# Side-chain changes in a nanobody modelled against a bacterial plasmid stabilization protein

The target was a bacterial plasmid stabilization system protein, with the sequence: MRLTITSHAEKQIKKLPKSIQIIITSKIRNLINSSFEDLEKLSGYKNYYKARTGTYRIIFVKFTNEVEIILVAHRKEVYNLLARL

The starting binder was a nanobody (VHH) of 120 residues: EVQLVESGGGVVQPGRSLRLSCAASGFFLVFHTLHWVRQAPGKGLEWIGNIDFEGHTNYNPSLKSLVTISRDDSTNTLYLQMNSLRAEDTAIYYCAREQRIGGIPYLAYWGKGTLVTVSS

Structure prediction before any mutation:
């Protein structure tokens, strides 16, 4: 399994408080090991998934052998940011 | 800004052990593959090993019994433990971050290195 993260997503995490950074990085590692059936699909976006942790959302693409972290954003901002991709 | 800063080098007697540190800033170690590389005086670069995002390590077979790579995600710090040091281990030690471009890995970001001198 391969993990990549966009530069944008990594910068988004870096701006957050340290305690939140720890929670989000832990959540991302757990997503790598999740089966497809346990993941929340992102409606209207093929192969995109959403994970929730507190008020934050992690948007990622998952294929059989690869996970790419696309966005990490507050729930109020996430769909606006997605529309701009 | 991506930065890597090695530390822990110095003069050490043969047979001793030494642990080097690599402090990372501007990125999270847990999302990347990190490498240790060394360069002895007048020699080319020698790859020591790496650690991937899952924590799996790979080592240069000639060094495998002498080195251990680890990391501390809470401090964003990479480590190189070296044991039974010999004069031929005298080198500048670098940490480097892998970058993939078109699926091909390159060592794109390097620290400035830390000098280890093994001498009586």
């Amino acid at each position: 399994m391969r993990l990549t993260i966009t530069s944008h997503a990594e910068k988004q995490i870096k701006k957050l408080p340290k305690s939140i950074q720890i929670i989000i990085t832990s959540k991302i590692r757990n997503l790598i090991n999740s089966s497809f059936e346990d993941l929340e699909k992102l409606s209207g976006y093929k192969n995109y998934y959403k994970a929730r942790t507190g008020t934050y959302r992690i948007i990622f693409v998952k294929f059989t052998n690869e996970v790419e972290i696309i966005l990490v954003a507050h729930r109020k901002e996430v769909y606006n940011l997605l529309a701009r991709l | 800004e991506v930065q890597l800063v090695e530390s822990g080098g110095g003069v050490v007697q043969p047979g001793r052990s030494l642990r080097l540190s690599c402090a990372a800033s501007g990125f999270f170690l847990v999302f990347h593959t990190l490498h240790w590389v060394r360069q002895a005086p007048g020699k080319g670069l020698e790859w020591i090993g790496n650690i991937d995002f899952e924590g799996h390590t790979n080592y240069n077979p000639s060094l495998k019994s002498l080195v251990t790579i680890s990391r501390d995600d809470s401090t964003n710090t990479l480590y190189l433990q070296m044991n039974s040091l010999r004069a031929e281990d005298t080198a500048i030690y670098y940490c480097a971050r892998e970058q993939r471009i078109g699926g091909i890995p390159y060592l794109a970001y390097w620290g400035k290195g830390t000098l280890v001198t093994v001498s009586s």

The site combined helical residues of the target, including Glu10, Ile13, Lys14, Gln21, Thr25, Ile28, Arg29 and Ile32, with its strand residues Arg2, Leu3 and Ile5 and the loop residue Met1. The nanobody met it mainly through Phe28, Val30, Phe31 and His32 of its first binding loop, CDR1, and Phe53 of CDR2. Numbering runs sequentially along each chain and follows no antibody scheme. All structures and outcomes described here were computed, and none was tested by experiment. Each step was made on the best design so far, termed the current lead.

(1) Binding to the target after F27G was predicted to be reduced relative to the starting design. Binder Phe27, in CDR1, had only grazed target Glu10, yet without its ring the nanobody could not be placed with confidence. So faint a contact did not explain the loss, although glycine may have left the loop too flexible.

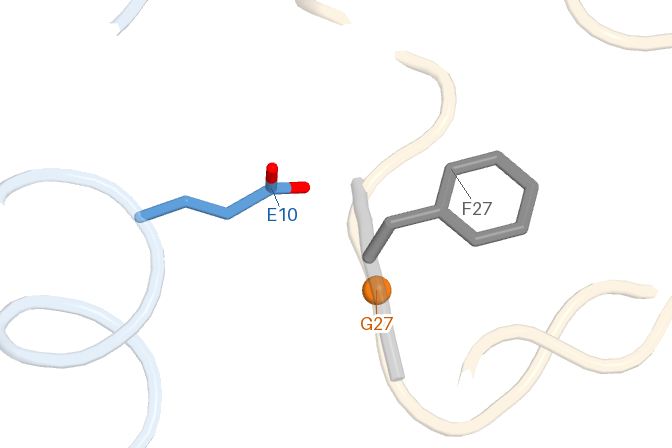
F27G beside target Glu10, with the old side chain in gray, the new one in orange and target residues in blue. In every panel, a dashed line is a polar contact in that particular model; the text follows the consensus of the predictions, so the two can differ.

(2) The H32F variant's predicted grip on the target was looser than before. Binder His32 had rested against target Glu10 and formed a hydrogen bond with it, whereas the variant had no reliable pose. Phenylalanine keeps a ring but has no donor to offer a carboxylate, which probably made it a poor partner here.

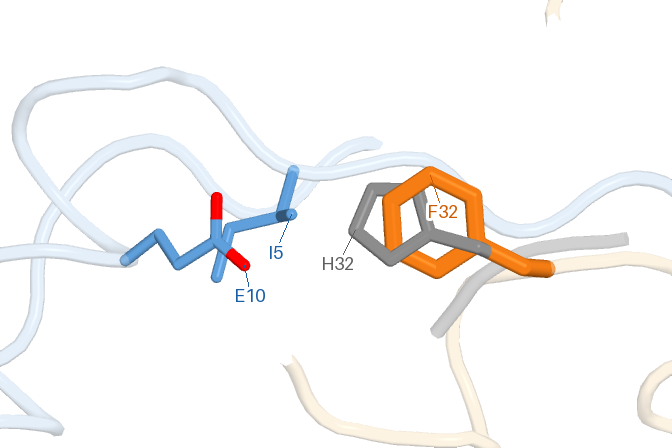
H32F, shown with target Ile5 and Glu10.

(3) The modelled interaction of the F53Q variant lost strength against the current lead. Binder Phe53 had lain against target Met1, Arg2, Leu3 and Ile32, a mostly nonpolar patch. No convincing complex emerged with glutamine, whose polar amide was presumably ill suited to covering that surface.

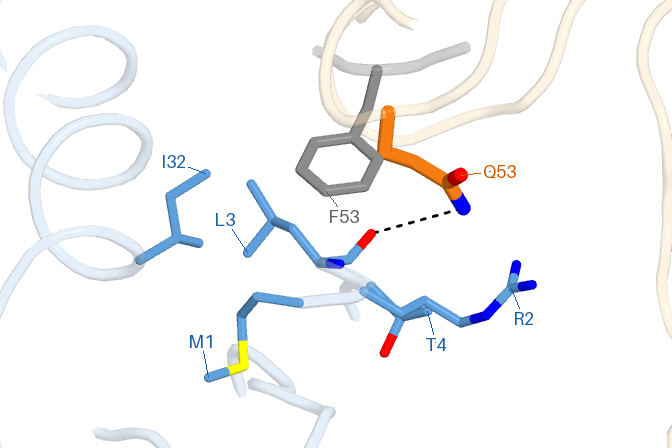
F53Q, shown with target Met1, Arg2, Leu3, Thr4 and Ile32.

(4) Introduced into the current lead, H32K produced a predicted loss in binding. Lysine might in principle have replaced the histidine's hydrogen bond to target Glu10 with a salt bridge, but the binder's placement became uncertain. Together with H32F, this suggested that the position needed both the compact shape and the polarity of histidine.

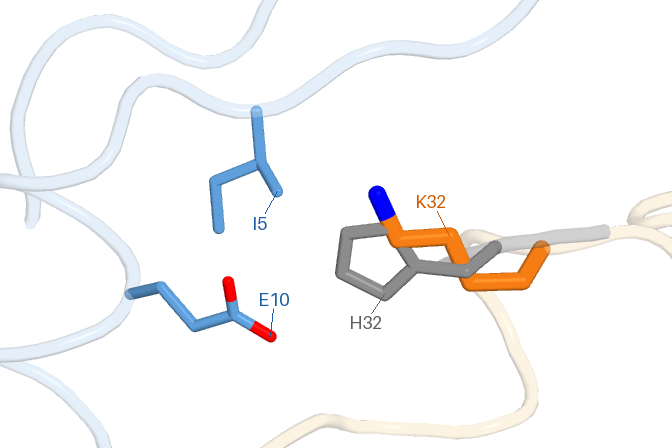
H32K, shown with target Ile5 and Glu10.

(5) Computed binding after F28A and F53I together was reduced. Binder Phe28 had contacted target Glu10, Ile13, Lys14 and Gln21, while binder Phe53 had covered the patch around target Leu3 and Ile32. With both rings replaced by smaller groups, no dependable pose was found, and the loss could not be assigned to either mutation alone.

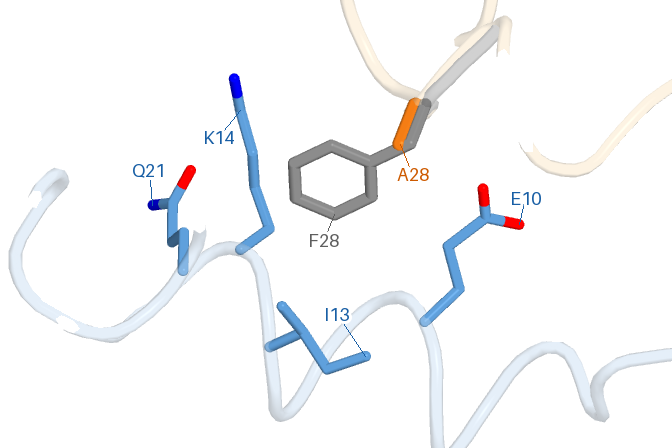
F28A, with the variant laid onto the earlier design's pose beside target Glu10, Ile13, Lys14 and Gln21.

(6) The F53D variant was expected to hold the target more loosely than the current lead. The ring's contacts with target Met1, Arg2, Leu3 and Ile32 gave way to an uncertain arrangement. Any attraction between aspartate and target Arg2 seemed insufficient to offset putting a short, charged group on a largely hydrophobic surface.

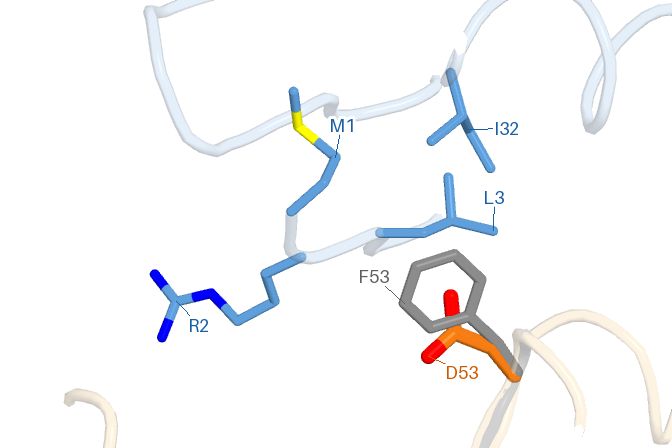
F53D, with the variant laid onto the earlier design's pose beside target Met1, Arg2, Leu3 and Ile32.

(7) With F28N, the predicted interaction lost strength. Binder Phe28 had combined side-chain packing with a backbone hydrogen bond to target Glu10. Asparagine could offer the same backbone, but the variant lacked a credible pose, probably because a short amide could not replace the nonpolar contact with target Ile13 and Lys14.

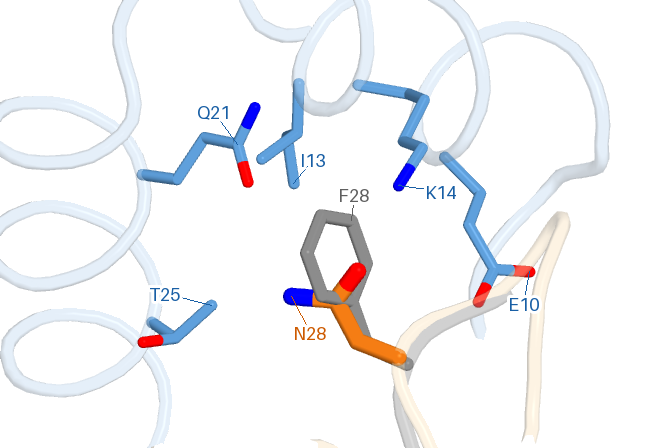
F28N, with the variant laid onto the earlier design's pose beside target Glu10, Ile13, Lys14, Gln21 and Thr25.

(8) Placed in the current lead, F28H produced a loss in modelled binding. Histidine preserved a flat ring where phenylalanine had met target Ile13 and Lys14, yet the complex could not be modelled reliably. Hydrophobicity therefore appeared to matter more here than ring shape. The starting design remained the current lead.

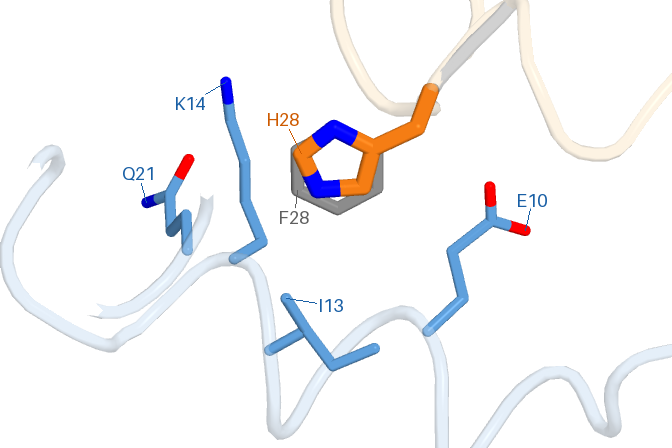
F28H, with the variant laid onto the earlier design's pose beside target Glu10, Ile13, Lys14 and Gln21.

(9) Binding after F28L was predicted to improve. Leucine kept the backbone hydrogen bond to target Glu10 and the packing against Glu10, Ile13 and Lys14, while giving up Gln21. Elsewhere, binder Val30 moved from target Arg29 to Thr25, binder Phe53 exchanged target Met1 for Ile28 and Arg29, and binder Phe31 lost touch with target Leu3. The smaller but still hydrophobic side chain may have let both loops settle better against the helical surface. This variant became the current lead.

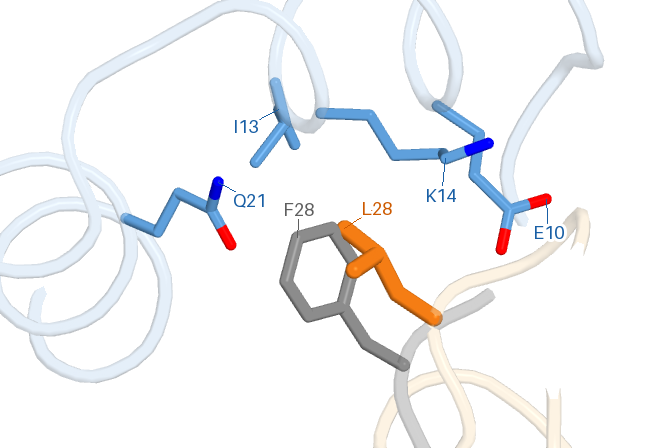
F28L, shown with target Glu10, Ile13, Lys14 and Gln21.

(10) The E54D variant's computed grip was looser than that of the new lead. Binder Glu54, in CDR2, had leaned on target Ile32, whereas aspartate made no lasting contact. Binder Phe31 regained target Leu3, but this did not compensate. Since the charge was unchanged, the shorter reach of aspartate was the likely cause.

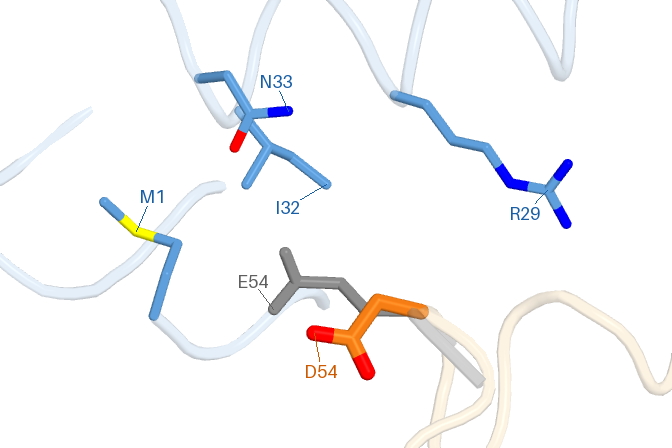
E54D, shown with target Met1, Arg29, Ile32 and Asn33.

(11) The interaction made by the variant combining F27G and E54D lost predicted strength against the current lead. Binder Gly27, like the phenylalanine before it, only brushed target Glu10 and Lys14. Binder Asp54 gave up target Ile32 and came just within reach of Arg29. Each mutation had been unfavorable alone, but their shares in this result were not separable.

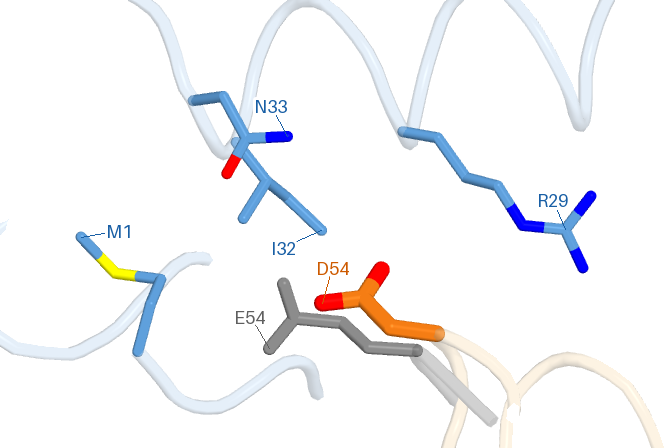
E54D in the double variant, shown with target Met1, Arg29, Ile32 and Asn33.

(12) Introduced into the current lead, G55E produced a predicted gain in binding. Neither residue at this CDR2 position made a persistent contact with the target, although binder Phe53 picked up target Thr25 as binder Val30 lost it. The contacts gave no clear explanation; a stiffer loop or distant attraction to the basic target might have contributed. G55E was carried forward alongside F28L.

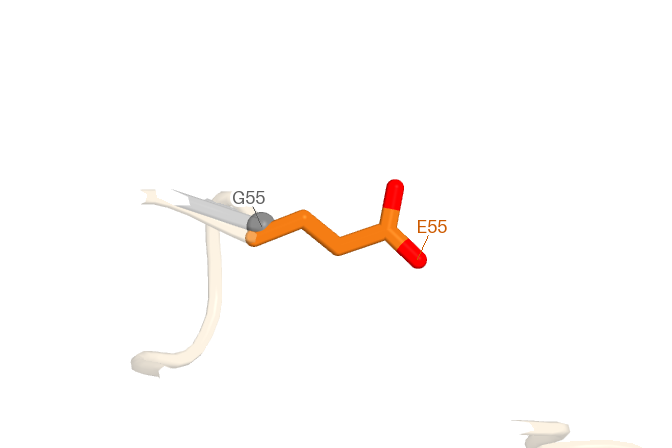
G55E, with no target residue close enough to be drawn.

(13) Modelled binding after G26Q and F27E was greatly reduced. Binder Gly26 had lightly touched target Lys14, and binder Phe27 had skimmed target Glu10 and Lys14. The variant had no trustworthy pose. Losing glycine's backbone freedom, removing the ring or bringing an acid near target Glu10 could each have contributed, and the step did not distinguish among them.

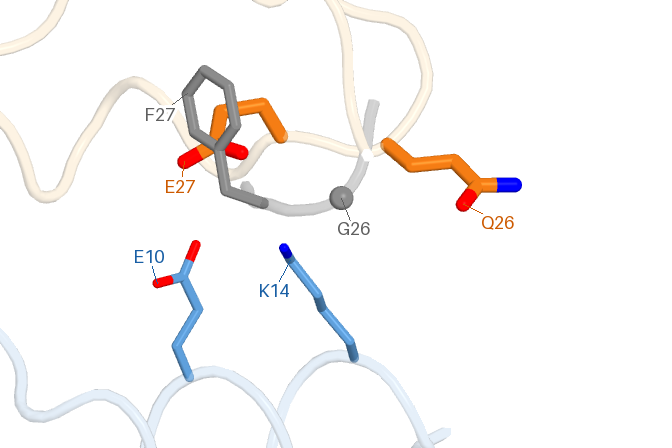
G26Q and F27E, shown with target Glu10 and Lys14.

(14) With F27G alone, now made on the lead carrying F28L and G55E, the predicted grip was far looser than before. As in the first step, the nanobody could not be positioned reliably. The marginal contacts of binder Phe27 with target Glu10 and Lys14 did not account for so large a loss, which suggested that the ring helped to maintain the shape of CDR1.

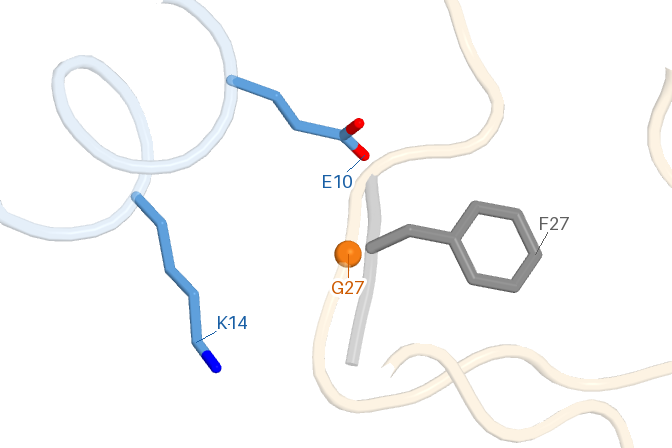
F27G, shown with target Glu10 and Lys14.

(15) The computed interaction of the variant carrying L34M and I104R gained strength over the current lead. Neither binder position, 34 in CDR1 or 104 in CDR3, held a steady contact with the target before or after, but binder Val30 recovered its packing against target Thr25. The effect was presumably indirect and could not be credited to either mutation individually. Both were carried forward.

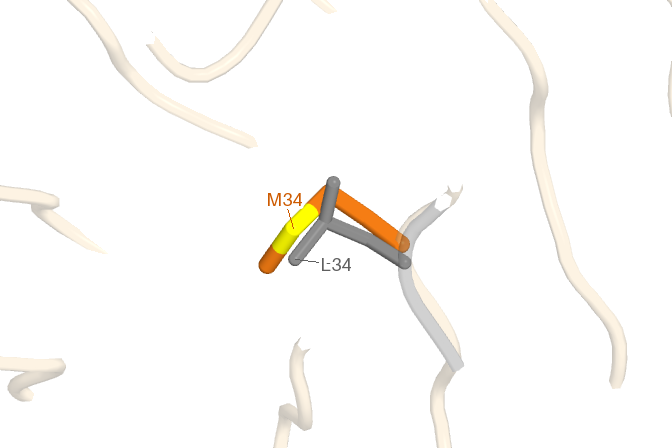
L34M, with no target residue close enough to be drawn.

(16) Made in this new lead, F53I produced a large loss in predicted binding. Binder Phe53 had by then spanned target Leu3, Thr25, Ile28, Arg29 and Ile32, and isoleucine yielded no well-defined complex. Since glutamine and aspartate had also fared worse, the patch seemed to require the breadth of the ring as well as its hydrophobicity.

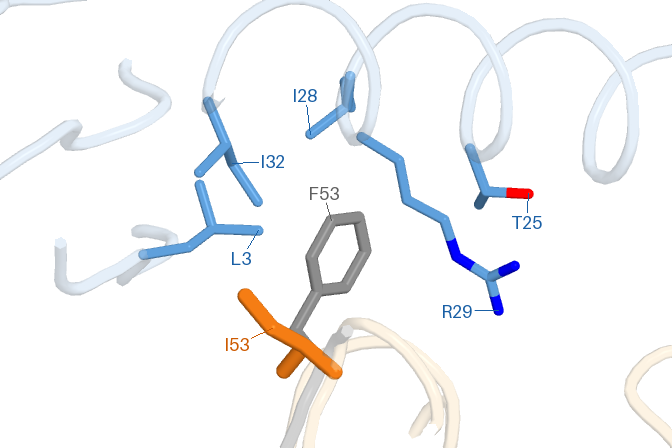
F53I, shown with target Leu3, Thr25, Ile28, Arg29 and Ile32.

(17) Binding after L28M was predicted to be essentially unchanged. Methionine retained leucine's backbone hydrogen bond to target Glu10 and its packing against Ile13 and Lys14, and also reached Gln21. That extra contact, which the original phenylalanine had also made, apparently added little. Leucine stayed in the current lead.

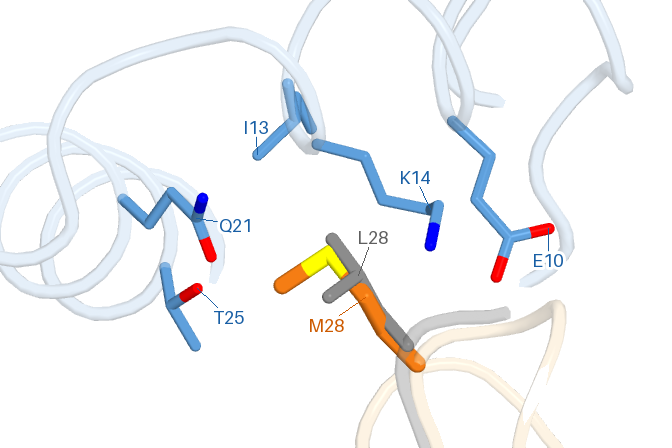
L28M, shown with target Glu10, Ile13, Lys14, Gln21 and Thr25.

(18) The L28T variant's modelled grip was far looser than before. Threonine kept the backbone hydrogen bond to target Glu10 but lost the packing against Ile13 and Lys14, and binder Val30 parted from target Thr25. The hydrogen bond thus appeared insufficient without a nonpolar side chain long enough to reach the helix. The mutation was not kept.

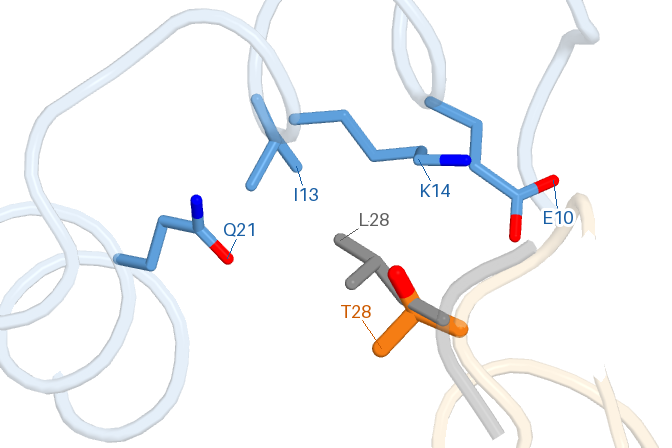
L28T, shown with target Glu10, Ile13, Lys14 and Gln21.

The best design overall was the lead from step 15, carrying F28L, L34M, G55E and I104R: EVQLVESGGGVVQPGRSLRLSCAASGFLLVFHTMHWVRQAPGKGLEWIGNIDFEEHTNYNPSLKSLVTISRDDSTNTLYLQMNSLRAEDTAIYYCAREQRIGGRPYLAYWGKGTLVTVSS

It was predicted to bind far better than the starting nanobody, although confidence in its modelled interface was only moderate.

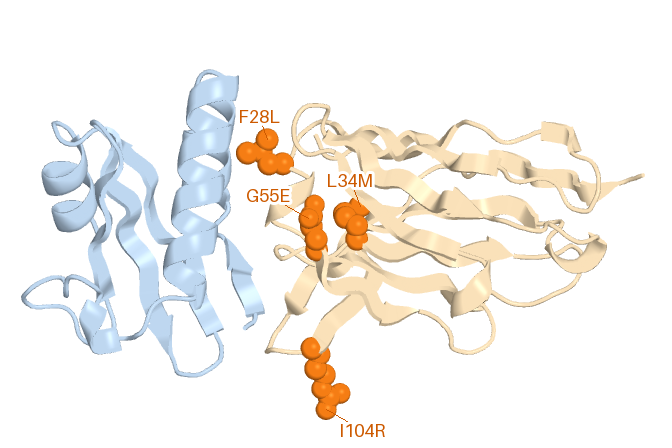
The whole final complex, with the target in pale blue, the binder in pale orange and the side chains that differ from the start as orange spheres.

Taken together, the predictions favored hydrophobic side chains of specific shapes, supported by polar contacts. Binder position 28 was best served by leucine or methionine, lying against target Ile13 and Lys14 while the backbone bonded to target Glu10. Binder position 53 favored phenylalanine, which bridged target Leu3 and the helical surface from Thr25 to Ile32. Binder Phe31 covered target Leu3, Ile5, Ile13, Thr25 and Ile28, and binder Val30 met target Thr25, but neither was varied, so their preferences remained untested.

Among the polar contacts, the predictions favored binder His32, hydrogen-bonded to target Glu10, and binder Glu54, which in the final model rested on target Ile32 and formed a hydrogen bond with Asn33. Away from the main contacts, they favored keeping binder Phe27 and adding Glu55 and the Met34 and Arg104 pair. Binder Arg71 and Arg100 remained near the like charges of target Arg29 and Arg2, respectively, at an unknown cost. The changes to avoid in the binder, on this computed evidence, were short or polar residues at 28, smaller non-aromatic residues at 53, phenylalanine or lysine at 32, a shortened acid at 54 and glycine at 27.